# Mutating a nanobody against ribosomal protein eL18

The target is the archaeal large ribosomal subunit protein eL18.

Target sequence: MKRTGPTNPELQGLITELRKRGIAHDAALWKRIALDLERPTRQRRVVNLSRISRYSQENDVVVIPGKVLGAGSLSHKLTISAYQFSNGAKEKIEQAGGKVVPLLDLSKDAPKGKTIRIIG

Starting nanobody, numbered sequentially along the chain: QVQLVESGGGSVQAGGSLRLSCAASGNIDSIKMMGWFRQAPGKEREGVAALITSDGTTYYADSVKGRFTVSLDNAKNTVYLQMNSLKPEDTALYYCAADPGPIMNWRDQPNAFRYWGQGTQVTVSA

In silico complex, binder last:
């Protein structure tokens, strides 16, 4: 059994809102992301761009339940949504023609017709 | 570099049961989601059931909920679909699929999975 959830009030608020949206809309995506964000801080996902590039396809919406770091490069255009981004990651995503979207914004207006893939 | 081989299809009368198997080989450690899809002639491929490999969480299409069960045998790297109370409407070619990252809108994006089996036919007669 994992011991504790996060104590950061802003992260707790995000988890609560994502869970609420998952329940209200019967949307497994947001329930899964909220679950993954509840992991203890030392277990929370930290993902480099190279891993994102390896496991994604052009024009995917990629959701990271954790932080995206700028190590590596992207080989294709992606919409990436995550709890946190390093400045280097944001720059490289945009340079590849993609964009960064906050998790709450994505939860309100998830794009139709695109594959939504979790990478972590 | 993942290969999927389905088996267990066949003909059965309505009300009967079948169990489909999908054996996975290759770089299977990279796979985070496995599932079953089906396609009847003249219809679009549709998602049937899916499983998150890390914790066993399962998802089902509404049309099969309560009748079908997806499960994973980690020792054999094999995913199963137990199909009970079969109806003629379940007649289709059933595909196993796998993906390195969970695709959470898998029901709306049936062709997004990276790896696919060749399919196994299930025919349910009245």
């Amino acid at each position: 059994m994992k011991r504790t959830g996060p104590t950061n009030p802003e992260l707790q608020g995000l988890i609560t809102e994502l869970r609420k949206r998952g329940i209200a809309h019967d949307a497994a995506l947001w329930k899964r992301i909220a679950l993954d964000l509840e992991r203890p801080t030392r277990q929370r996902r930290v993902v480099n761009l190279s891993r994102i590039s390896r496991y994604s396809q052009e024009n995917d919406v990629v959701v990271i339940p954790g932080k995206v770091l700028g190590a590596g490069s992207l080989s294709h255009k992606l919409t990436i949504s995550a709890y946190q981004f390093s400045n280097g990651a944001k720059e490289k995503i945009e340079q590849a023609g993609g964009k960064v979207v906050p998790l709450l914004d994505l939860s309100k207006d998830a794009p139709k017709g695109k594959t939504i893939r979790i990478i972590g | 570099q993942v290969q999927l081989v389905e088996s267990g299809g066949g003909s059965v009368q309505a009300g009967g049961s079948l169990r489909l198997s999908c054996a996975a080989s290759g770089n299977i450690d990279s796979i985070k989601m496995m599932g079953w899809f089906r396609q009847a002639p003249g219809k679009e491929r549709e998602g049937v059931a899916a499983l998150i490999t890390s914790d066993g969480t399962t998802y089902y299409a509404d049309s099969v909920k309560g009748r079908f069960t997806v499960s994973l045998d980690n020792a054999k790297n094999t995913v199963y679909l137990q199909m009970n109370s079969l109806k003629p409407e379940d007649t289709a070619l059933y595909y196993c699929a796998a993906d390195p990252g969970p695709i959470m809108n898998w029901r709306d994006q049936p062709n997004a999975f990276r790896y696919w089996g060749q399919g196994t036919q299930v025919t349910v007669s009245a």

All structures and effects on binding described here are computed rather than measured.

## Variant 1

The binder's methionine 104, in CDR3, changes to isoleucine. In silico, affinity is on par with the starting design. Isoleucine keeps the backbone hydrogen bond to target Ile116 and the packing against Leu29 and Ile118, trading Ala28 for Trp30, Ile33 and Ile116. This hydrophobic patch seems to accept either side chain. The starting sequence remains the working design.

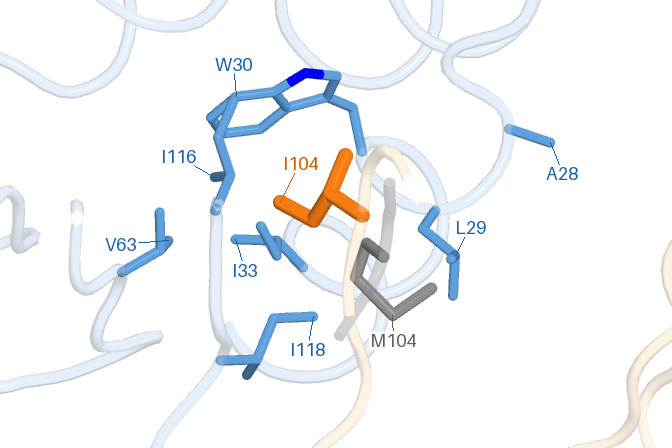
Methionine 104 (gray) to isoleucine (orange), with target residues in blue, including Leu29, Trp30 and Ile118. The close-ups each come from a single predicted structure, whose polar contacts are dashed; only those that persist from model to model count as bonds in the text.

## Variant 2

With methionine 104 to isoleucine and aspartate 108 to glutamate, both in CDR3, affinity is expected to increase. Ile104 lies against target Leu29, Trp30, Ile116 and Ile118. Since it was neutral alone, the gain points to Glu108 or the pairing. The contacts do not explain it: Asp108 had no steady partner, and Glu108 approaches the target's similarly charged Asp26. Both mutations enter the working design.

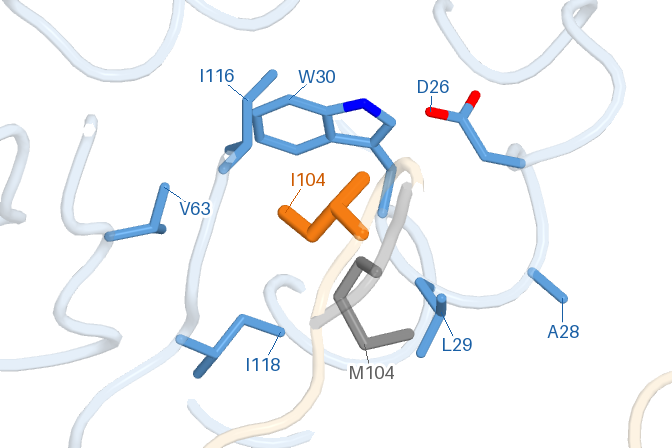
Methionine 104 to isoleucine, with target Asp26, Leu29, Trp30 and Ile116.

## Variant 3

Tyrosine 59 to glycine, isoleucine 104 to leucine and arginine 114 to methionine together give a predicted regression from the working design. Leu104 preserves isoleucine's contacts, but Gly59, in CDR2, has no side chain to cover target Ala28 and Leu29. Met114 touches target Tyr55 without arginine's hydrogen bond to its backbone. Either loss could contribute, and the mutations are dropped.

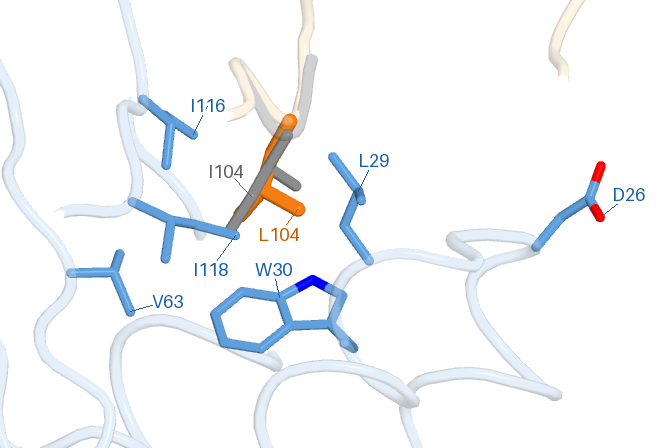
Isoleucine 104 to leucine, among target Leu29, Trp30, Ile116 and Ile118.

## Variant 4

On this prediction, isoleucine 104 to asparagine would make binding much weaker. No reliable bound arrangement emerges. A polar amide probably pays too much to shed water in the hydrophobic patch around target Leu29 and Ile118. Ile104 stays.

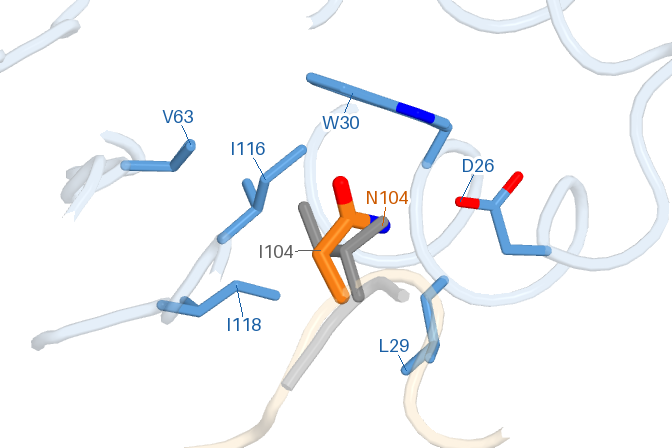
Isoleucine 104 to asparagine, laid onto the earlier pose beside target Leu29, Trp30 and Ile118.

## Variant 5

The aspartate 99 to tyrosine variant is predicted to bind far less tightly than the working design. Asp99, in CDR3, forms a salt bridge with target Arg117, which a bulky, neutral ring cannot replace. That loss is a likely cause, although the variant cannot be placed with confidence. Asp99 is retained.

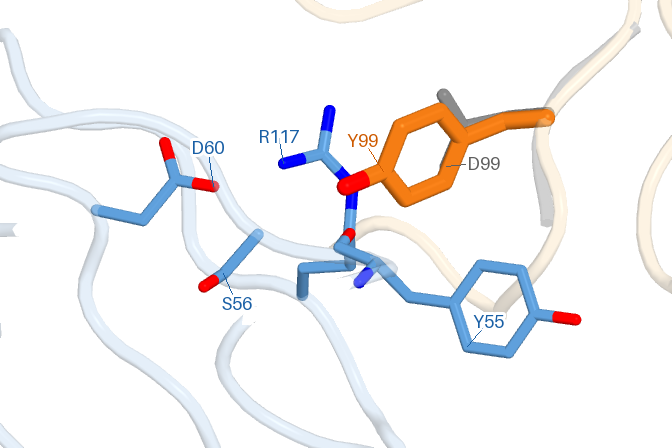
Aspartate 99 to tyrosine, overlaid on the earlier pose with target Tyr55 and Arg117.

## Variant 6

Combining arginine 107 to methionine, glutamine 109 to histidine and arginine 114 to glutamate gives a much weaker predicted binder. Beforehand, Arg107 had no steady contact, Gln109 lay against target Lys114, and the binder's Arg114 engaged target Tyr55 and Gln57. The new complex is too uncertain to interpret, and no single mutation can be blamed. None is kept.

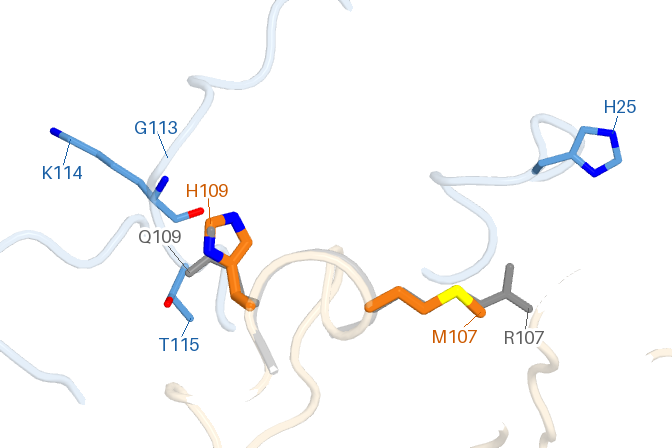
Glutamine 109 to histidine and arginine 107 to methionine, with target His25, Lys114 and Thr115.

## Variant 7

Proline 102, in CDR3, changes to isoleucine. Computed affinity improves over the working design. Both residues pack against target Ile118 and share a backbone hydrogen bond with it, so these contacts do not explain the gain. Removing proline's ring may let the backbone settle more comfortably against the target strand. Elsewhere, the binder's Arg114 no longer sits near the positive target Arg117. Ile102 is carried forward.

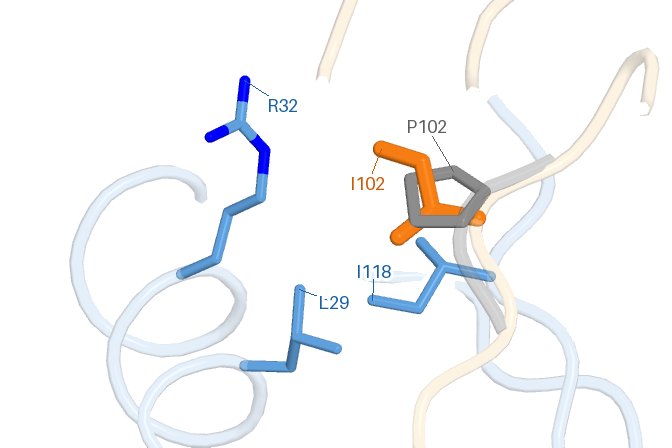
Proline 102 to isoleucine, with target Leu29, Arg32 and Ile118.

## Variant 8

With glutamine 109 to glutamate, predicted affinity stays put. Packing by this CDR3 residue shifts from target Lys114 and Thr115 to Gly113 and Lys114. An acid beside a lysine looks attractive, but no salt bridge appears. The working design keeps Gln109.

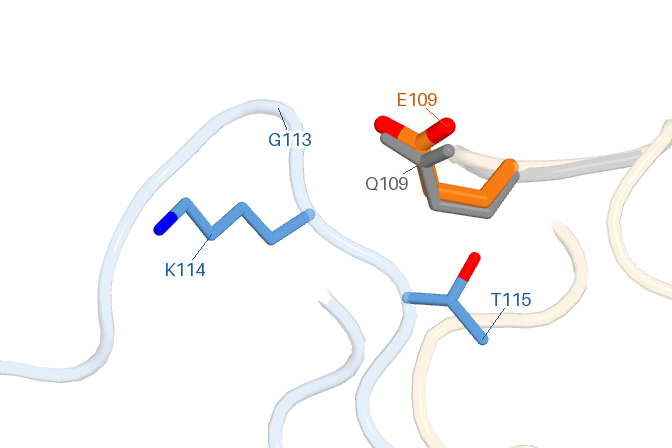
Glutamine 109 to glutamate, beside target Gly113, Lys114 and Thr115.

## Variant 9

Isoleucine 102 to methionine with asparagine 105 to glutamine is a step back in modelled binding. Met102 adds contacts with target Leu29 and Arg32. However, Asn105 hydrogen-bonded to the backbone of target Lys114 and Ile116, whereas Gln105 finds no lasting partner. The extra methylene plausibly spoils a precise fit, outweighing the added packing. Neither mutation is adopted.

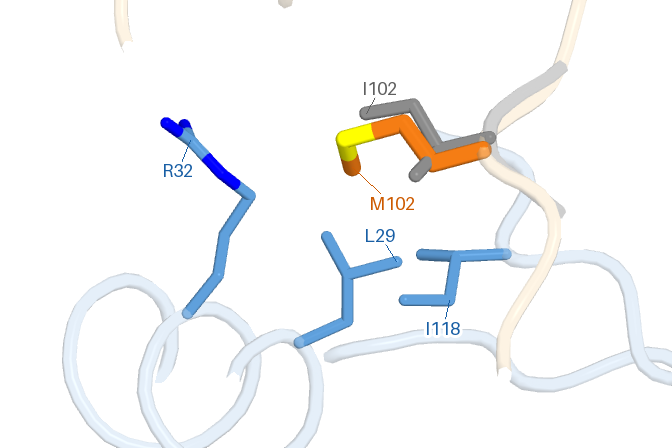
Isoleucine 102 to methionine, with target Leu29, Arg32 and Ile118.

## Variant 10

As modelled, lysine 32 to isoleucine with glycine 101 to aspartate would weaken binding greatly. The contacts largely suggest otherwise: CDR1 loses a positive charge near target Arg51, and Asp101 forms a salt bridge with target Arg117, which glycine only grazed. A second acid near the binder's Asp99 may be costly, but the cause is unresolved. Both mutations are discarded.

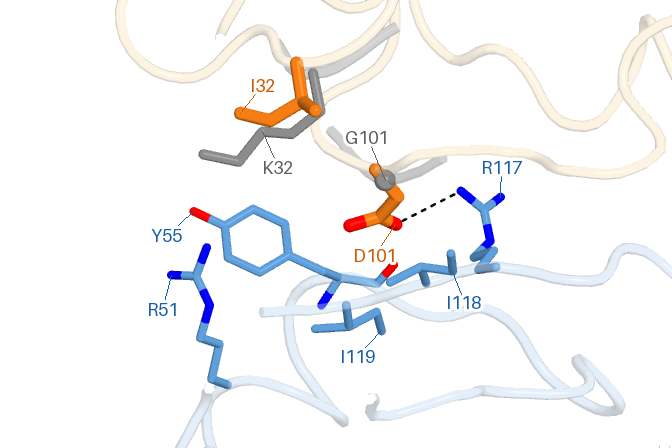
Glycine 101 to aspartate and lysine 32 to isoleucine, with target Arg51, Tyr55 and Arg117.

## Variant 11

The variant carrying isoleucine 103 to threonine and tryptophan 106 to tyrosine is expected to bind much less tightly. Thr103 still meets target Thr115 and Arg117, while Tyr106 loses tryptophan's faint contact with Leu29. Elsewhere, the binder's Tyr59 leaves target Ala28 and Leu29, and Ile104 shifts away from Trp30. This suggests a wider disturbance of hydrophobic packing. The working design is unchanged.

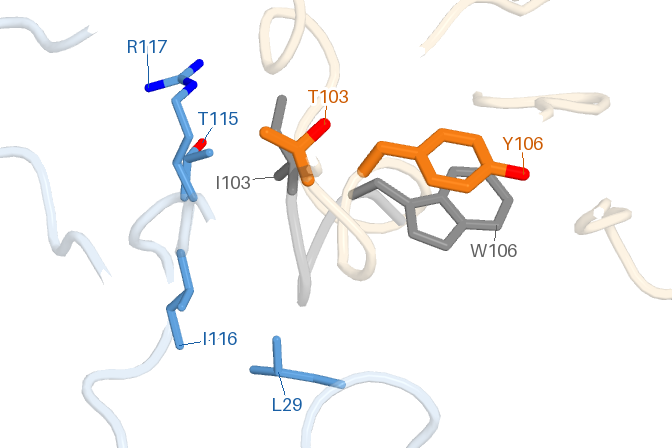
Isoleucine 103 to threonine and tryptophan 106 to tyrosine, with target Leu29, Thr115 and Arg117.

## Variant 12

Aspartate 29 to serine, glycine 101 to threonine and isoleucine 102 to leucine produce a stronger predicted binder than the working design. Where glycine made little contact, Thr101 rests against target Tyr55 and Arg117 and hydrogen-bonds to the latter without adding charge. Leu102 preserves the interactions with target Ile118, and binder position 29, in CDR1, still has no steady contact. Thr101 is a plausible contributor, though it is not tested alone. All three are carried forward.

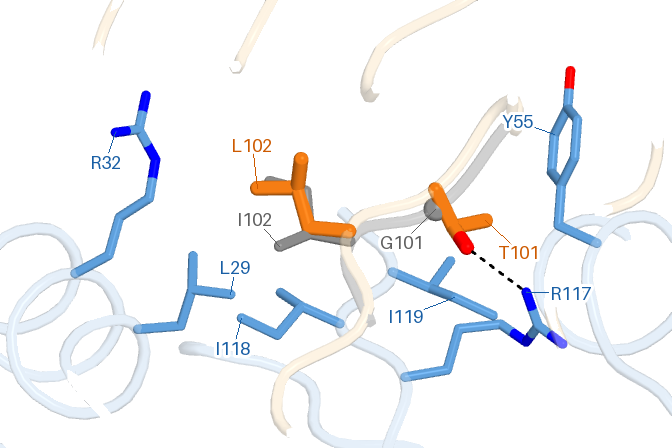
Isoleucine 102 to leucine and glycine 101 to threonine, with target Tyr55, Arg117 and Ile118.

## Variant 13

Isoleucine 52 changes to lysine and alanine 112 to methionine. In silico, affinity declines sharply, and no dependable complex is found. Ile52 lay against target Arg32, which could repel a lysine. Ala112 sat against target Thr115 with its backbone bonded to Arg117, perhaps leaving little room for methionine. Both mutations are set aside.

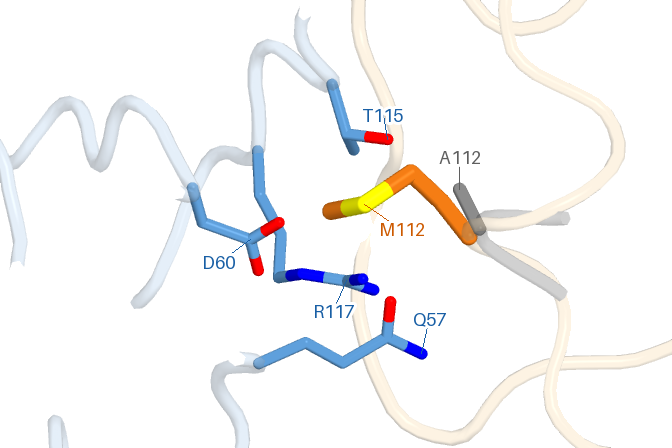
Alanine 112 to methionine, superimposed on the earlier pose with target Gln57, Thr115 and Arg117.

## Variant 14

With threonine 57 to histidine and isoleucine 103 to arginine, affinity is predicted to fall steeply. Thr57, in CDR2, only brushed target Arg32, and Ile103 contacted Thr115. The variant's placement is uncertain, but an arginine near target Arg117 could bring both crowding and repulsion. Neither is kept.

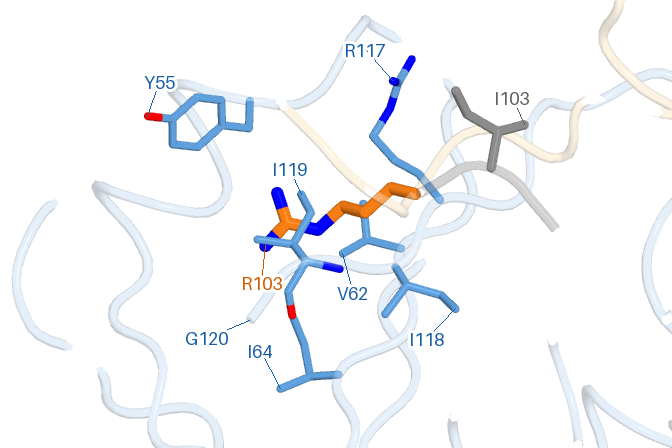
Isoleucine 103 to arginine, laid onto the earlier pose with target Tyr55, Arg117 and Ile119.

## Variant 15

Isoleucine 52 to leucine, tyrosine 59 to tryptophan and isoleucine 104 to threonine amount to a regression in computed binding. Leu52 still meets target Arg32, but Trp59 scarcely reaches Ala28 and loses Leu29. Thr104 adds a hydrogen bond to the backbone of target Ile116 while giving up packing against that residue and Trp30. The bond apparently fails to offset the combined packing losses, so the working design stands.

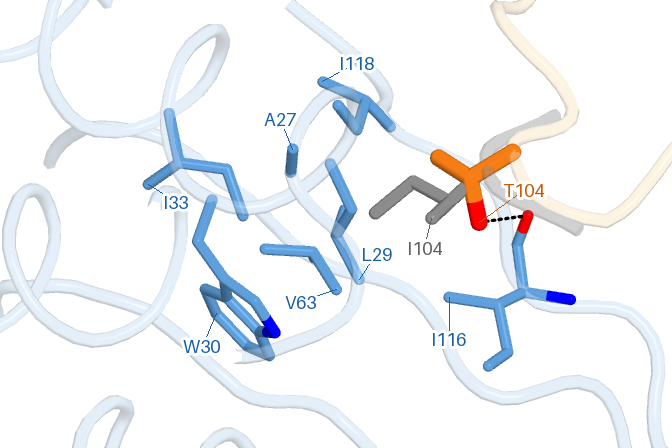
Isoleucine 104 to threonine, among target Leu29, Trp30, Ile116 and Ile118.

## Variant 16

On this prediction, isoleucine 103 to methionine would make binding weaker. Methionine keeps the contact with target Thr115 and adds Arg117, so lost contacts are not the explanation. The stiffer, branched isoleucine may support the loop's shape better. Ile103 stays.

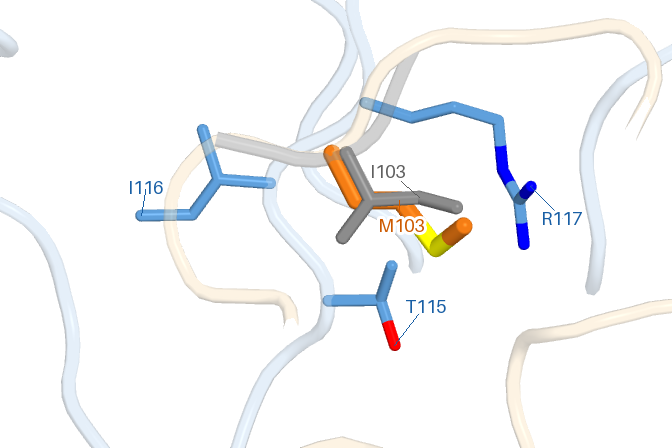
Isoleucine 103 to methionine, beside target Thr115, Ile116 and Arg117.

## The final design and what the predictions favor

Variant 12 is the best overall, with far better predicted binding than the start. It carries Ser29, Thr101, Leu102, Ile104 and Glu108.

Final sequence: QVQLVESGGGSVQAGGSLRLSCAASGNISSIKMMGWFRQAPGKEREGVAALITSDGTTYYADSVKGRFTVSLDNAKNTVYLQMNSLKPEDTALYYCAADPTLIINWREQPNAFRYWGQGTQVTVSA

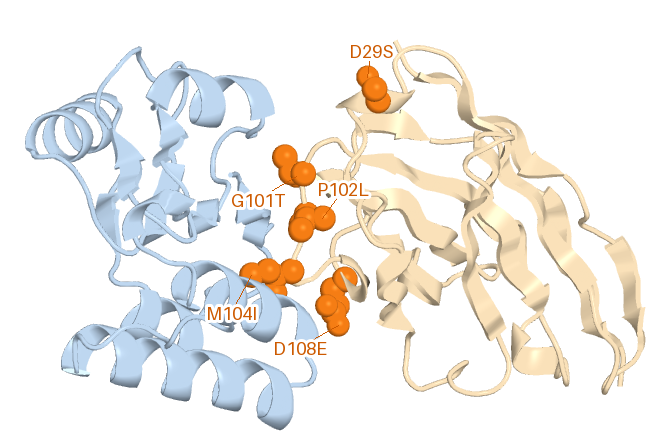
The final complex, with the target pale blue, the binder pale orange and side chains that differ from the start as orange spheres.

The predictions favor a CDR3 whose backbone pairs with the target strand, joining binder positions 102 and 104 to target Ile118 and Ile116. They prefer hydrophobic side chains here: isoleucine or leucine at 102, isoleucine at 103, and isoleucine or methionine at 104.

Around this core, they favor the binder's Asp99 and a neutral Thr101 facing target Arg117, Asn105 reaching the target backbone, and a small residue at 112. In CDR2, Tyr59 covers target Ala28 and Leu29, while Ile52 and Asp55 meet Arg32 through packing and a salt bridge. Several of these preferences rest only on combined mutations or modelled contacts.

The clearest things to avoid are asparagine at 104, tyrosine in place of the acid at 99, and methionine at 103. More tentatively, the predictions discourage lengthening Asn105, adding an acid at 101, and placing positive charges at 52 or 103, near the target's arginines.